The target, the C-terminal helicase domain of the pORF1 polyprotein from hepatitis E virus genotype 1: HVTHRCPADVCELIRGAYPMIQTTSRVLRSLFWGEPAVGQKLVFTQAAKAANPGSVTVHEAQGATYTETTIIATADARGLIQSSRAHAIVALTRHTEKCVIIDAPGLLREVGISDAIVNNFFLAGGEIGHQRPS

The starting binder, a 122-residue nanobody: EVQLVESGGGLVQPGGSLTLSCAASGFISSIEAMAWYRQAPGKKRELVAGILGDGLIHYMDSVKGRFTISRDNAKNSVYLQMNSLRAEDTAVYYCAARRLVRYRDEYDKAYWGQGTLVTVSS

Folding the sequences together gives this model.
């Protein structure tokens, strides 16, 4: 139930599938949008792999860990991602520090991943908080 | 210190519309996330809508399709367009802003406005 690698924001995102997950990682915020690609590129289909030099598929990346990743979602992955959240979860759990998300077709948004991320940012620090004391 | 000032609250009939505004002042260069909360008498404060600096948006289920959150990063302002208002939307609405930190050993700051009252009544 305790991970030493998974950033806190990812742990909150996947808590529905792993309700007892806890992390010792110092990283609270690891998921980013609107930034240039970094690290290992992860794609969902062989066609996307062919179109993105240096990428691997999420299936090929299972069990692998990277400091930084970039997830590139392409329209041809719609059926795969819609049929199961497992592929998105594997993609989101490969990095230890930073993951840039490039989701032009909105596939991760359609399964509620971006919505959950926004919600978690506002719930994680207390719902009725005042400025925190030093 | 960041100060948040809400405006736009008032009395409106059911089915009516209001636009809430929230302006951030003070030192604001580090704010990445802004949200609207509301609190009805005797109830817990609840998140109505949130928006990140990159445009990711969340709405509570009961307001989806009726409320729209937007932000103007140049003015450090966030807006809540409320349409098709219902009596159950009556509450004090609070603007919130949260500095998003990367690491556990950094400051995690949240800022709150004093609230603006919205009353939906015949």
């Amino acid at each position: 139930h305790v991970t030493h690698r998974c950033p806190a924001d990812v742990c909150e995102l996947i808590r529905g599938a792993y309700p007892m997950i806890q992390t010792t990682s110092r990283v609270l915020r690891s998921l980013f949008w609107g930034e240039p690609a970094v690290g290992q590129k992860l794609v969902f289909t062989q066609a996307a792999k062919a179109a993105n030099p240096g990428s691997v598929t999420v299936h090929e990346a299972q069990g692998a860990t990277y400091t930084e990743t970039t997830i590139i979602a392409t329209a041809d992955a719609r059926g795969l991602i819609q049929s199961s959240r497992a592929h998105a979860i594997v993609a989101l759990t490969r990095h230890t520090e930073k993951c840039v998300i490039i989701d032009a077709p909105g596939l991760l948004r359609e399964v509620g991943i971006s919505d959950a991320i926004v919600n978690n940012f506002f719930l994680a620090g207390g719902e009725i908080g005042h400025q925190r004391p030093s | 210190e960041v100060q948040l000032v809400e405006s736009g609250g008032g009395l409106v009939q059911p089915g009516g519309s209001l636009t809430l505004s929230c302006a951030a002042s003070g030192f604001i260069s580090s704010i990445e996330a802004m949200a609207w909360y509301r609190q009805a008498p005797g109830k817990k404060r609840e998140l109505v809508a949130g928006i990140l600096g990159d445009g990711l948006i969340h709405y509570m289920d009961s307001v989806k399709g009726r409320f729209t959150i937007s932000r103007d990063n140049a003015k450090n302002s966030v807006y809540l367009q409320m349409n098709s208002l219902r009596a159950e939307d009556t509450a004090v609405y609070y603007c919130a802003a949260r500095r998003l930190v990367r690491y556990r050993d950094e400051y995690d700051k949240a800022y709150w406005g004093q609230g603006t009252l919205v009353t939906v009544s015949s």

The site has two main parts. On one side, a target helix presents Val118, Phe121 and Phe122, with Trp33 on a nearby strand. The binder gathers Ala33, Ala35, Tyr37 and Leu47 around target Phe122, while Leu52, Leu56 and His58 of its CDR2 loop lie along the helix. On the other side, CDR3 forms backbone hydrogen bonds with a target loop running from Arg26 to Arg29. Those arginines make salt bridges with binder Asp105 and Glu32, respectively.

Residues are numbered sequentially along each chain, not by an antibody scheme. Each round edits the incumbent, the best design so far, and is judged against it. Every structure here, like every gain, loss or tie, is a computational estimate rather than a measurement.

In round 1, Tyr107→Pro in CDR3 is predicted to bind far more weakly. The tyrosine has no persistent contact with the target, yet with proline the binder cannot be placed reliably. Lost contacts do not explain this. Proline restricts the backbone and removes an amide hydrogen, so it may distort the loop.

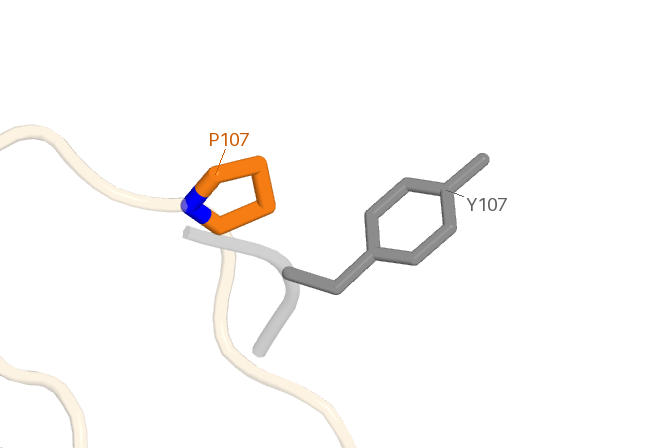
Tyr107→Pro, with the old binder laid onto the new pose; in close-ups the old side chain is gray, the new one orange and target residues blue, though none is near enough to draw here. Dashes in these pictures mark polar contacts in a single prediction; only those that persist from model to model count as bonds in the text.

Round 2 tries Leu52→Ile in CDR2, which scores below the starting design. The leucine rests against target Val118 and Phe121, whereas the variant has no well-defined binding mode. Both side chains are hydrophobic and equal in size, so the likely difficulty is shape: isoleucine branches closer to the backbone.

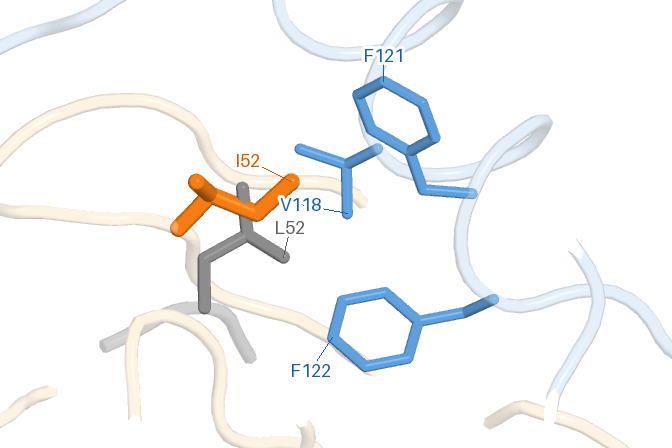
Leu52→Ile beside target Val118, Phe121 and Phe122.

Ala35→Ser, in round 3, leaves predicted binding about the same. This CDR1 position meets target Phe122 with either residue, suggesting room for a small hydroxyl. Elsewhere, binder Leu52 and Leu56 lose target Val118 while binder Leu47 gains target Leu123. A tie does not displace the incumbent.

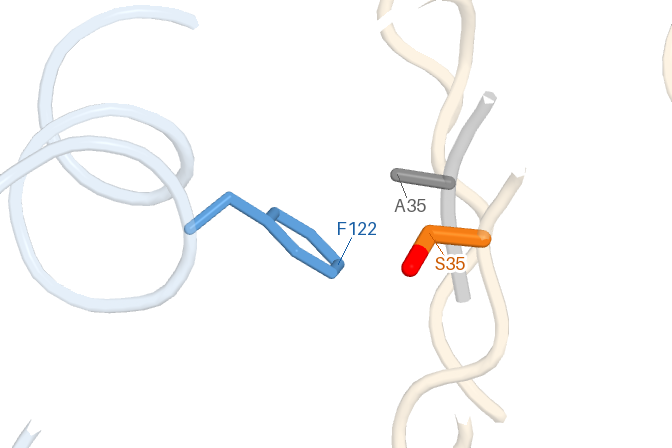
Ala35→Ser next to target Phe122.

The round 4 pair, Asp54→Ile/Arg98→Trp, is predicted to diminish binding. In the incumbent, Asp54 of CDR2 lies against target Trp33, and Arg98 of CDR3 hydrogen-bonds to the backbone of target Phe121. The variant yields no dependable complex. A rigid indole may be unable to replace the arginine's bond, but either edit could be responsible.

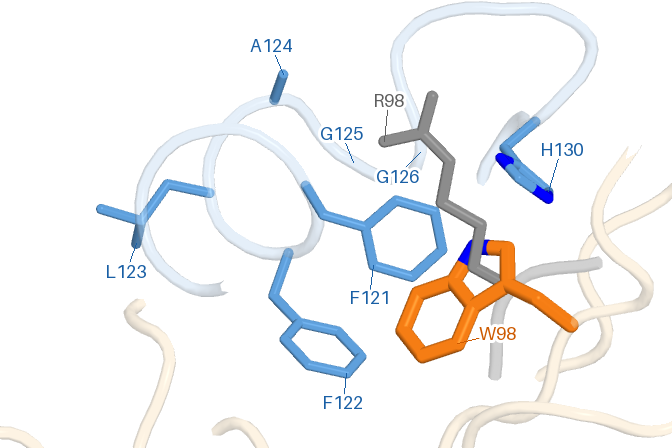
Arg98→Trp among target residues including Phe121, Phe122 and Gly126.

With Glu32→Asp/Val101→Gly, round 5 scores level with the incumbent. Shortening the CDR1 acid reduces its salt bridge with target Arg29 to a marginal contact. Position 101 in CDR3 only grazes target Leu28 and Arg29, whether it is valine or glycine. The edits might each be neutral or might offset one another, and the pair is not kept.

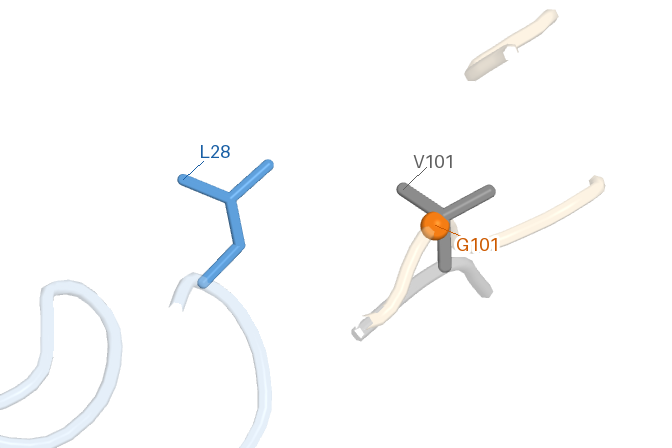
Val101→Gly near target Leu28.

In round 6, Gly53→Asp is predicted to bind slightly better. The CDR2 glycine has no lasting target contact, but aspartate forms a salt bridge with target Arg29, and neighbouring binder Asp54 now does too. Binder Glu32 meanwhile gives up its bridge to that arginine. The gain may be small because the new charge pairing partly replaces an old one. Asp53 joins the incumbent.

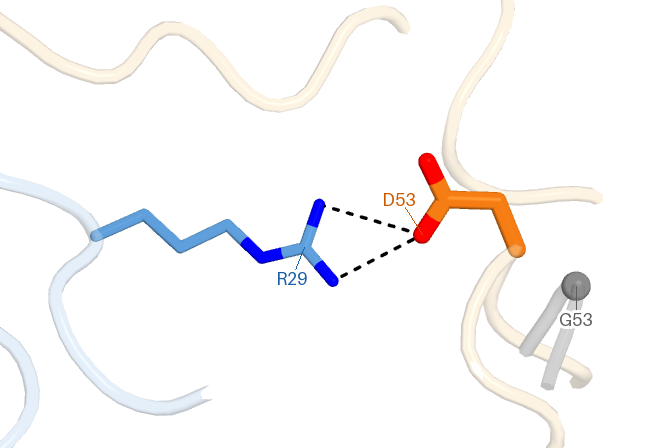
Gly53→Asp with target Arg29.

Round 7 brings Arg104→Tyr/Lys109→Tyr, which scores far below the new incumbent. Before these CDR3 edits, Arg104 hydrogen-bonds to the backbone of target Ser25 and Arg26 and leans on target Arg26 and Leu28, while binder Lys109 touches target Gln131. Afterwards the binder's placement is uncertain. Rings may fit poorly where flexible chains lay, although the two effects cannot be separated.

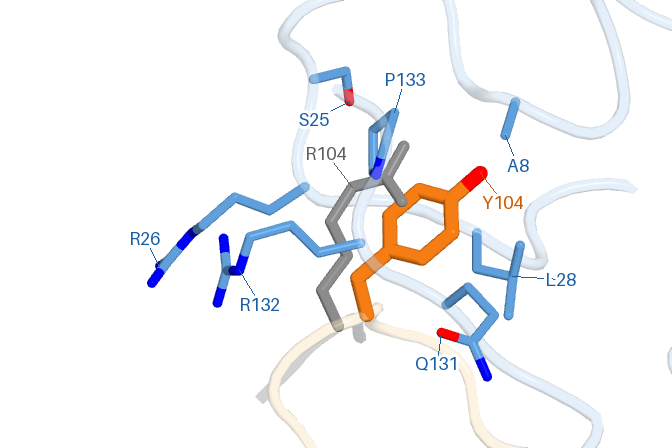
Arg104→Tyr amid target residues including Ser25, Arg26, Leu28 and Arg132.

Arg104→Glu/Ala110→Leu, in round 8, is predicted to boost binding. Glu104 retains contact with target Leu28 but lacks the arginine's hydrogen bonds in this model. Further along CDR3, Ala110 touches target Ile128, whereas its leucine replacement reaches target Phe122. Binder Arg102 also gains a salt bridge with target Glu97, while losing its bonds to the backbone of target Arg29. An acid plausibly suits this arginine-rich surface, and leucine may bury more of the aromatic ring, but neither edit is tested alone. Both are carried forward.

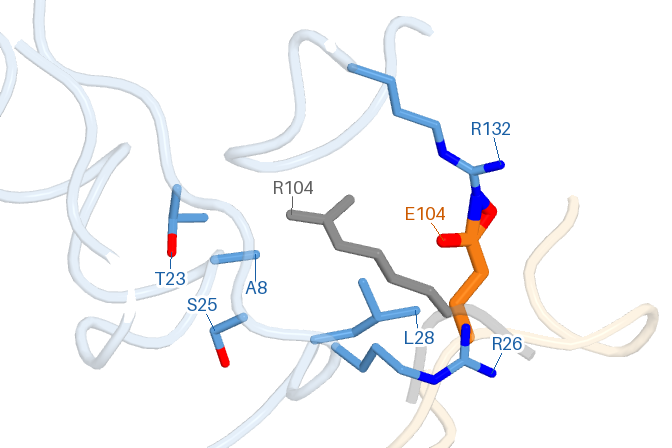
Arg104→Glu with nearby target residues including Ser25, Arg26, Leu28 and Arg132.

Round 9, Arg102→Tyr/Glu104→Tyr, is predicted to bind far worse. The incumbent's Arg102 pairs backbone to backbone with target Leu28 and engages target Glu97, and its Glu104 also rests on that leucine. No trustworthy arrangement emerges with the tyrosines. Tyr104 is common to this loss and that of round 7, which makes it a suspect, though it has a companion edit each time.

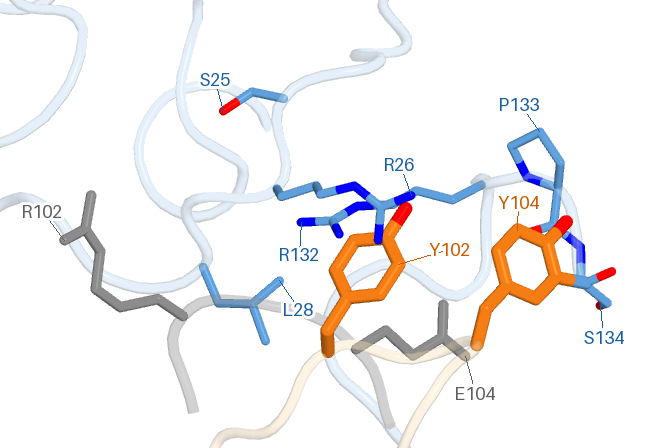
Arg102→Tyr/Glu104→Tyr, with the old binder laid onto the new pose, near target Ser25, Arg26, Leu28 and Arg132.

In round 10, Ala35→Val scores far below the incumbent. Alanine sits directly against target Phe122, and with valine the model finds no convincing fit. Since serine is tolerated here in round 3, the likely limit is space: a branched side chain may crowd the target's ring or the binder residues around it.

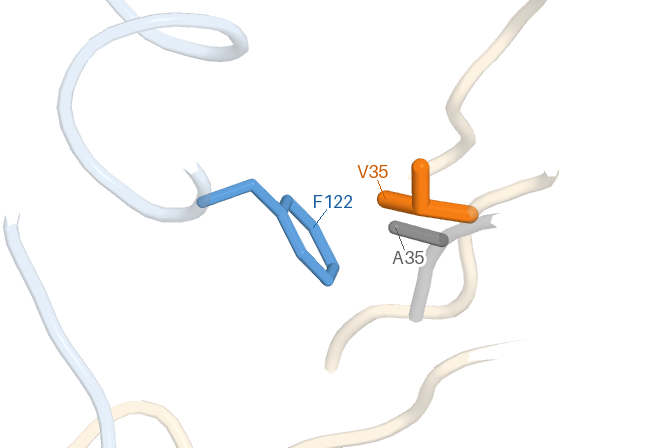
Ala35→Val beside target Phe122.

Glu32→Ile, in round 11, has little effect on predicted binding. The glutamate by now only brushes target Arg29, and isoleucine instead contacts target Phe121. The binder shifts, moving the hydrogen bond of its Tyr37 from the backbone of target Phe122 to that of Leu123, and binder Leu100 loses target Phe121. The result looks like an even exchange, and Glu32 stays.

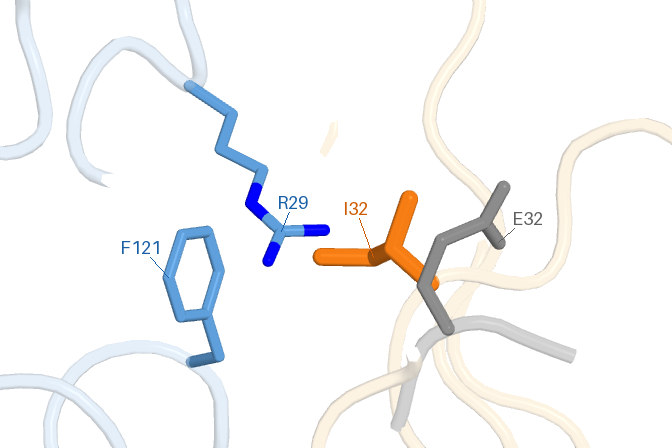
Glu32→Ile with target Arg29 and Phe121.

Round 12 tests Arg102→Ile, which scores about the same as the incumbent. Isoleucine gives up the backbone bond to target Leu28 and the polar links to target Glu97, settling against that leucine instead. New hydrogen bonds from binder Arg98 to the backbone of target Gly126, and from binder Tyr107 to target Glu127, may compensate. Arg102 is retained, but its charge appears dispensable.

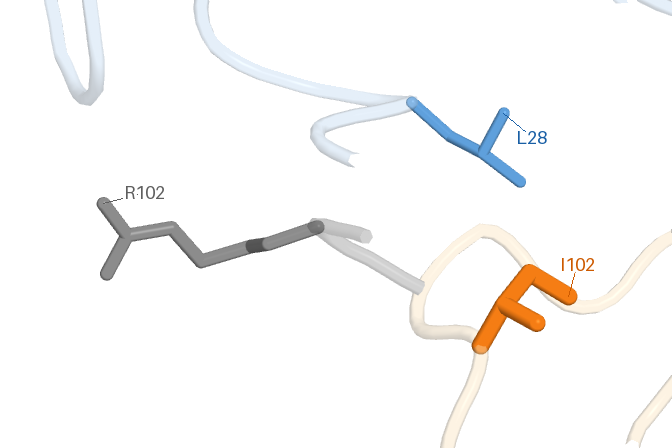
Arg102→Ile near target Leu28, with the old binder laid onto the new pose.

For round 13, Leu56→Tyr/Val101→Phe is predicted to bind much more weakly. Leu56 nestles among target Trp33, Ser114, Ile117 and Val118, whereas Val101 merely skims target Leu28 and Arg29. The doubly aromatic variant has no reliable placement. Tyrosine may overfill the leucine's niche, phenylalanine may disturb CDR3, or both may contribute.

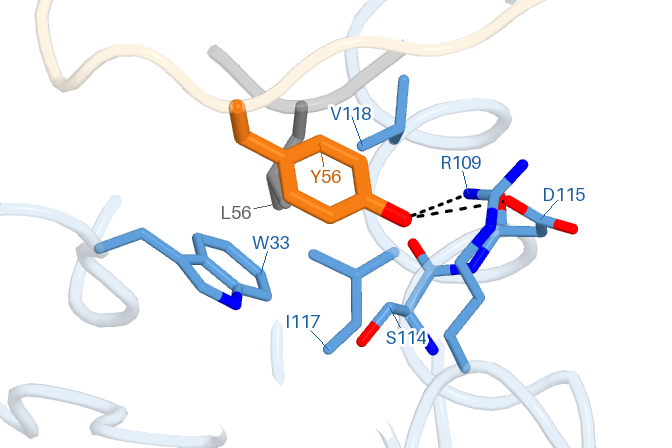
Leu56→Tyr among target residues including Trp33, Ser114, Ile117 and Val118.

In round 14, Ala33→Pro is predicted to bind about as well as the incumbent. Proline preserves this CDR1 position's contact with target Phe122, so the backbone here apparently accepts its ring. Binder Lys64 gains a salt bridge with target Asp115, while binder Tyr103 loses target Val27 and Glu97. The alanine remains.

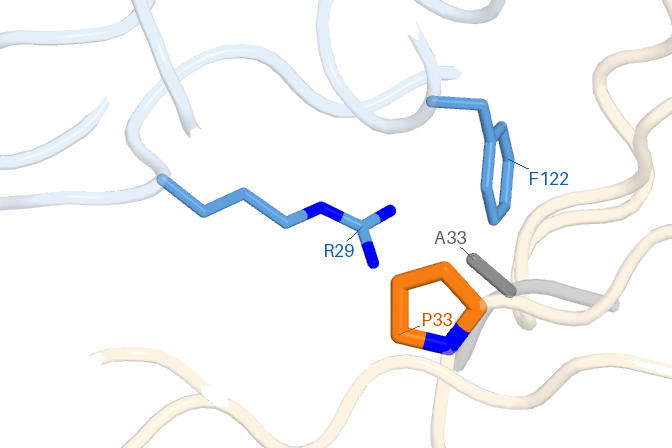
Ala33→Pro with target Arg29 and Phe122.

Round 15, Arg102→Lys, scores neither above nor below the incumbent to any clear degree. Lysine conserves the charge but not the links to target Glu97. It instead hydrogen-bonds to the backbone of target Ser25 and lies along target Arg26 and Leu28. Together with the isoleucine result, this suggests that the position has several comparable ways to meet the loop. The edit is not adopted.

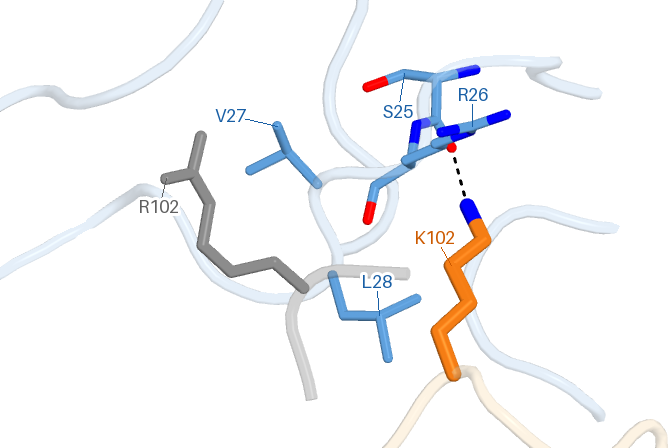
Arg102→Lys by target Ser25, Arg26, Val27 and Leu28, with the old binder laid onto the new pose.

Val101→Gly, made alone in round 16, is predicted to bind more tightly. Glycine, like valine, makes only glancing contact with target Leu28 and Arg29, so its own contacts do not explain the gain. Binder Arg102 recovers its backbone pairing with target Arg29 while losing the salt bridge to target Glu97, and binder Ala33 and Arg98 close against target Phe121. Glycine's flexibility may let CDR3 settle more favorably. The tie in round 5 could reflect the accompanying Asp32 or the different incumbent. This time Gly101 is kept.

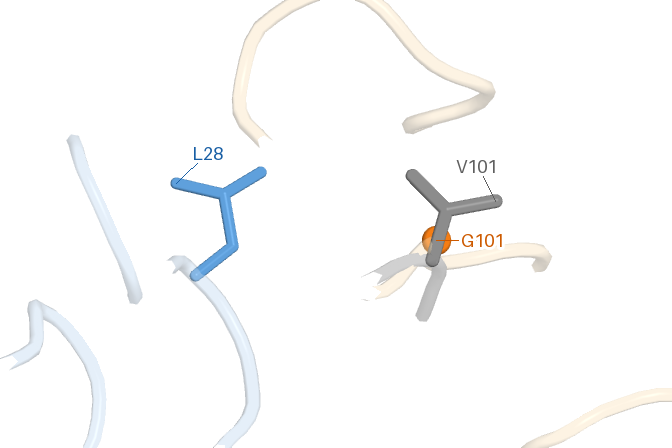
Val101→Gly beside target Leu28.

In round 17, Arg98→Lys leaves predicted binding essentially unchanged. Lysine keeps the hydrogen bond to the backbone of target Phe121 but loses the arginine's packing against that residue and target Gly126. The bond may therefore matter more than the extra surface, though contacts elsewhere also rearrange. The incumbent keeps its arginine.

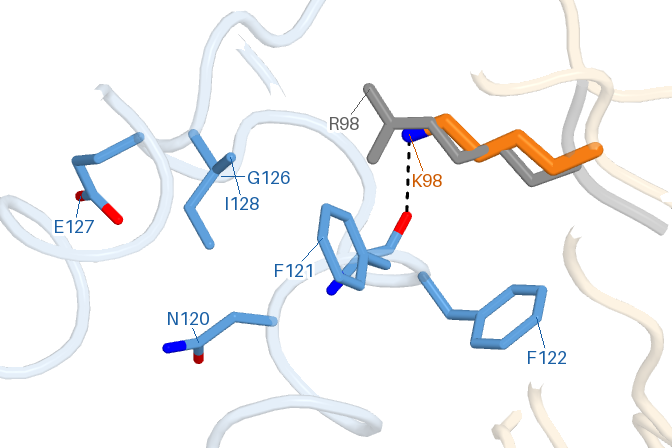
Arg98→Lys among target residues including Asn120, Phe121, Phe122 and Gly126.

The best design overall is that of round 16, carrying Gly53→Asp/Val101→Gly/Arg104→Glu/Ala110→Leu. It is predicted to bind far better than the start, and its interface is modelled with moderate confidence.

Its sequence: EVQLVESGGGLVQPGGSLTLSCAASGFISSIEAMAWYRQAPGKKRELVAGILDDGLIHYMDSVKGRFTISRDNAKNSVYLQMNSLRAEDTAVYYCAARRLGRYEDEYDKLYWGQGTLVTVSS

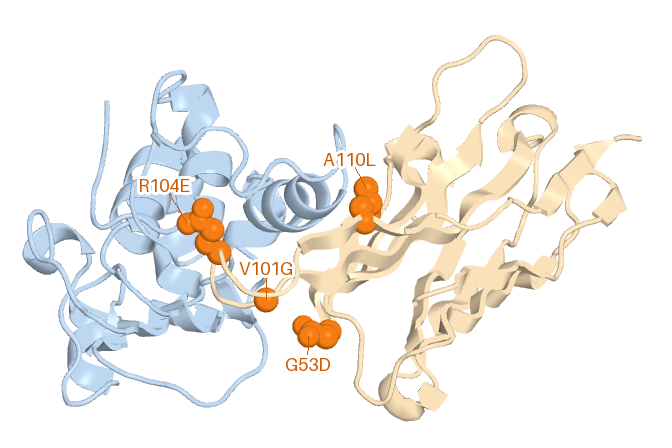
The whole final complex, with the target pale blue, the binder pale orange and side chains that differ from the start as orange spheres.

Against this target, the predictions favor a close hydrophobic fit around the helix bearing Phe121 and Phe122. Binder Ala33, Ala35, Tyr37 and Leu47 enclose the latter ring. Position 35 does best small, as alanine or serine, while position 33 accepts proline. Leucines at binder positions 52 and 56 cover the neighbouring surface toward target Val118 and Trp33, and position 98 suits a long hydrogen-bond donor, arginine or lysine, that reaches the backbone of target Phe121.

Along the target's basic loop, the predictions favor acids and backbone pairing. In the final model, binder Asp53 and Asp54 pair with target Arg29, binder Asp105 with target Arg26, and binder Glu104 with target Arg132. The evidence for Glu104 is shared with Leu110, which in that model rests on target Gly125. Glycine is favored at binder position 101 in this setting, and position 102 accepts arginine, lysine or isoleucine.

The single edits to avoid, on these predictions, are valine at binder position 35, isoleucine at 52 and proline at 107. New aromatic residues also warrant caution: every pair that introduces one, at 56, 98, 101, 102, 104 or 109, scores below its incumbent, although no individual ring is isolated as the cause.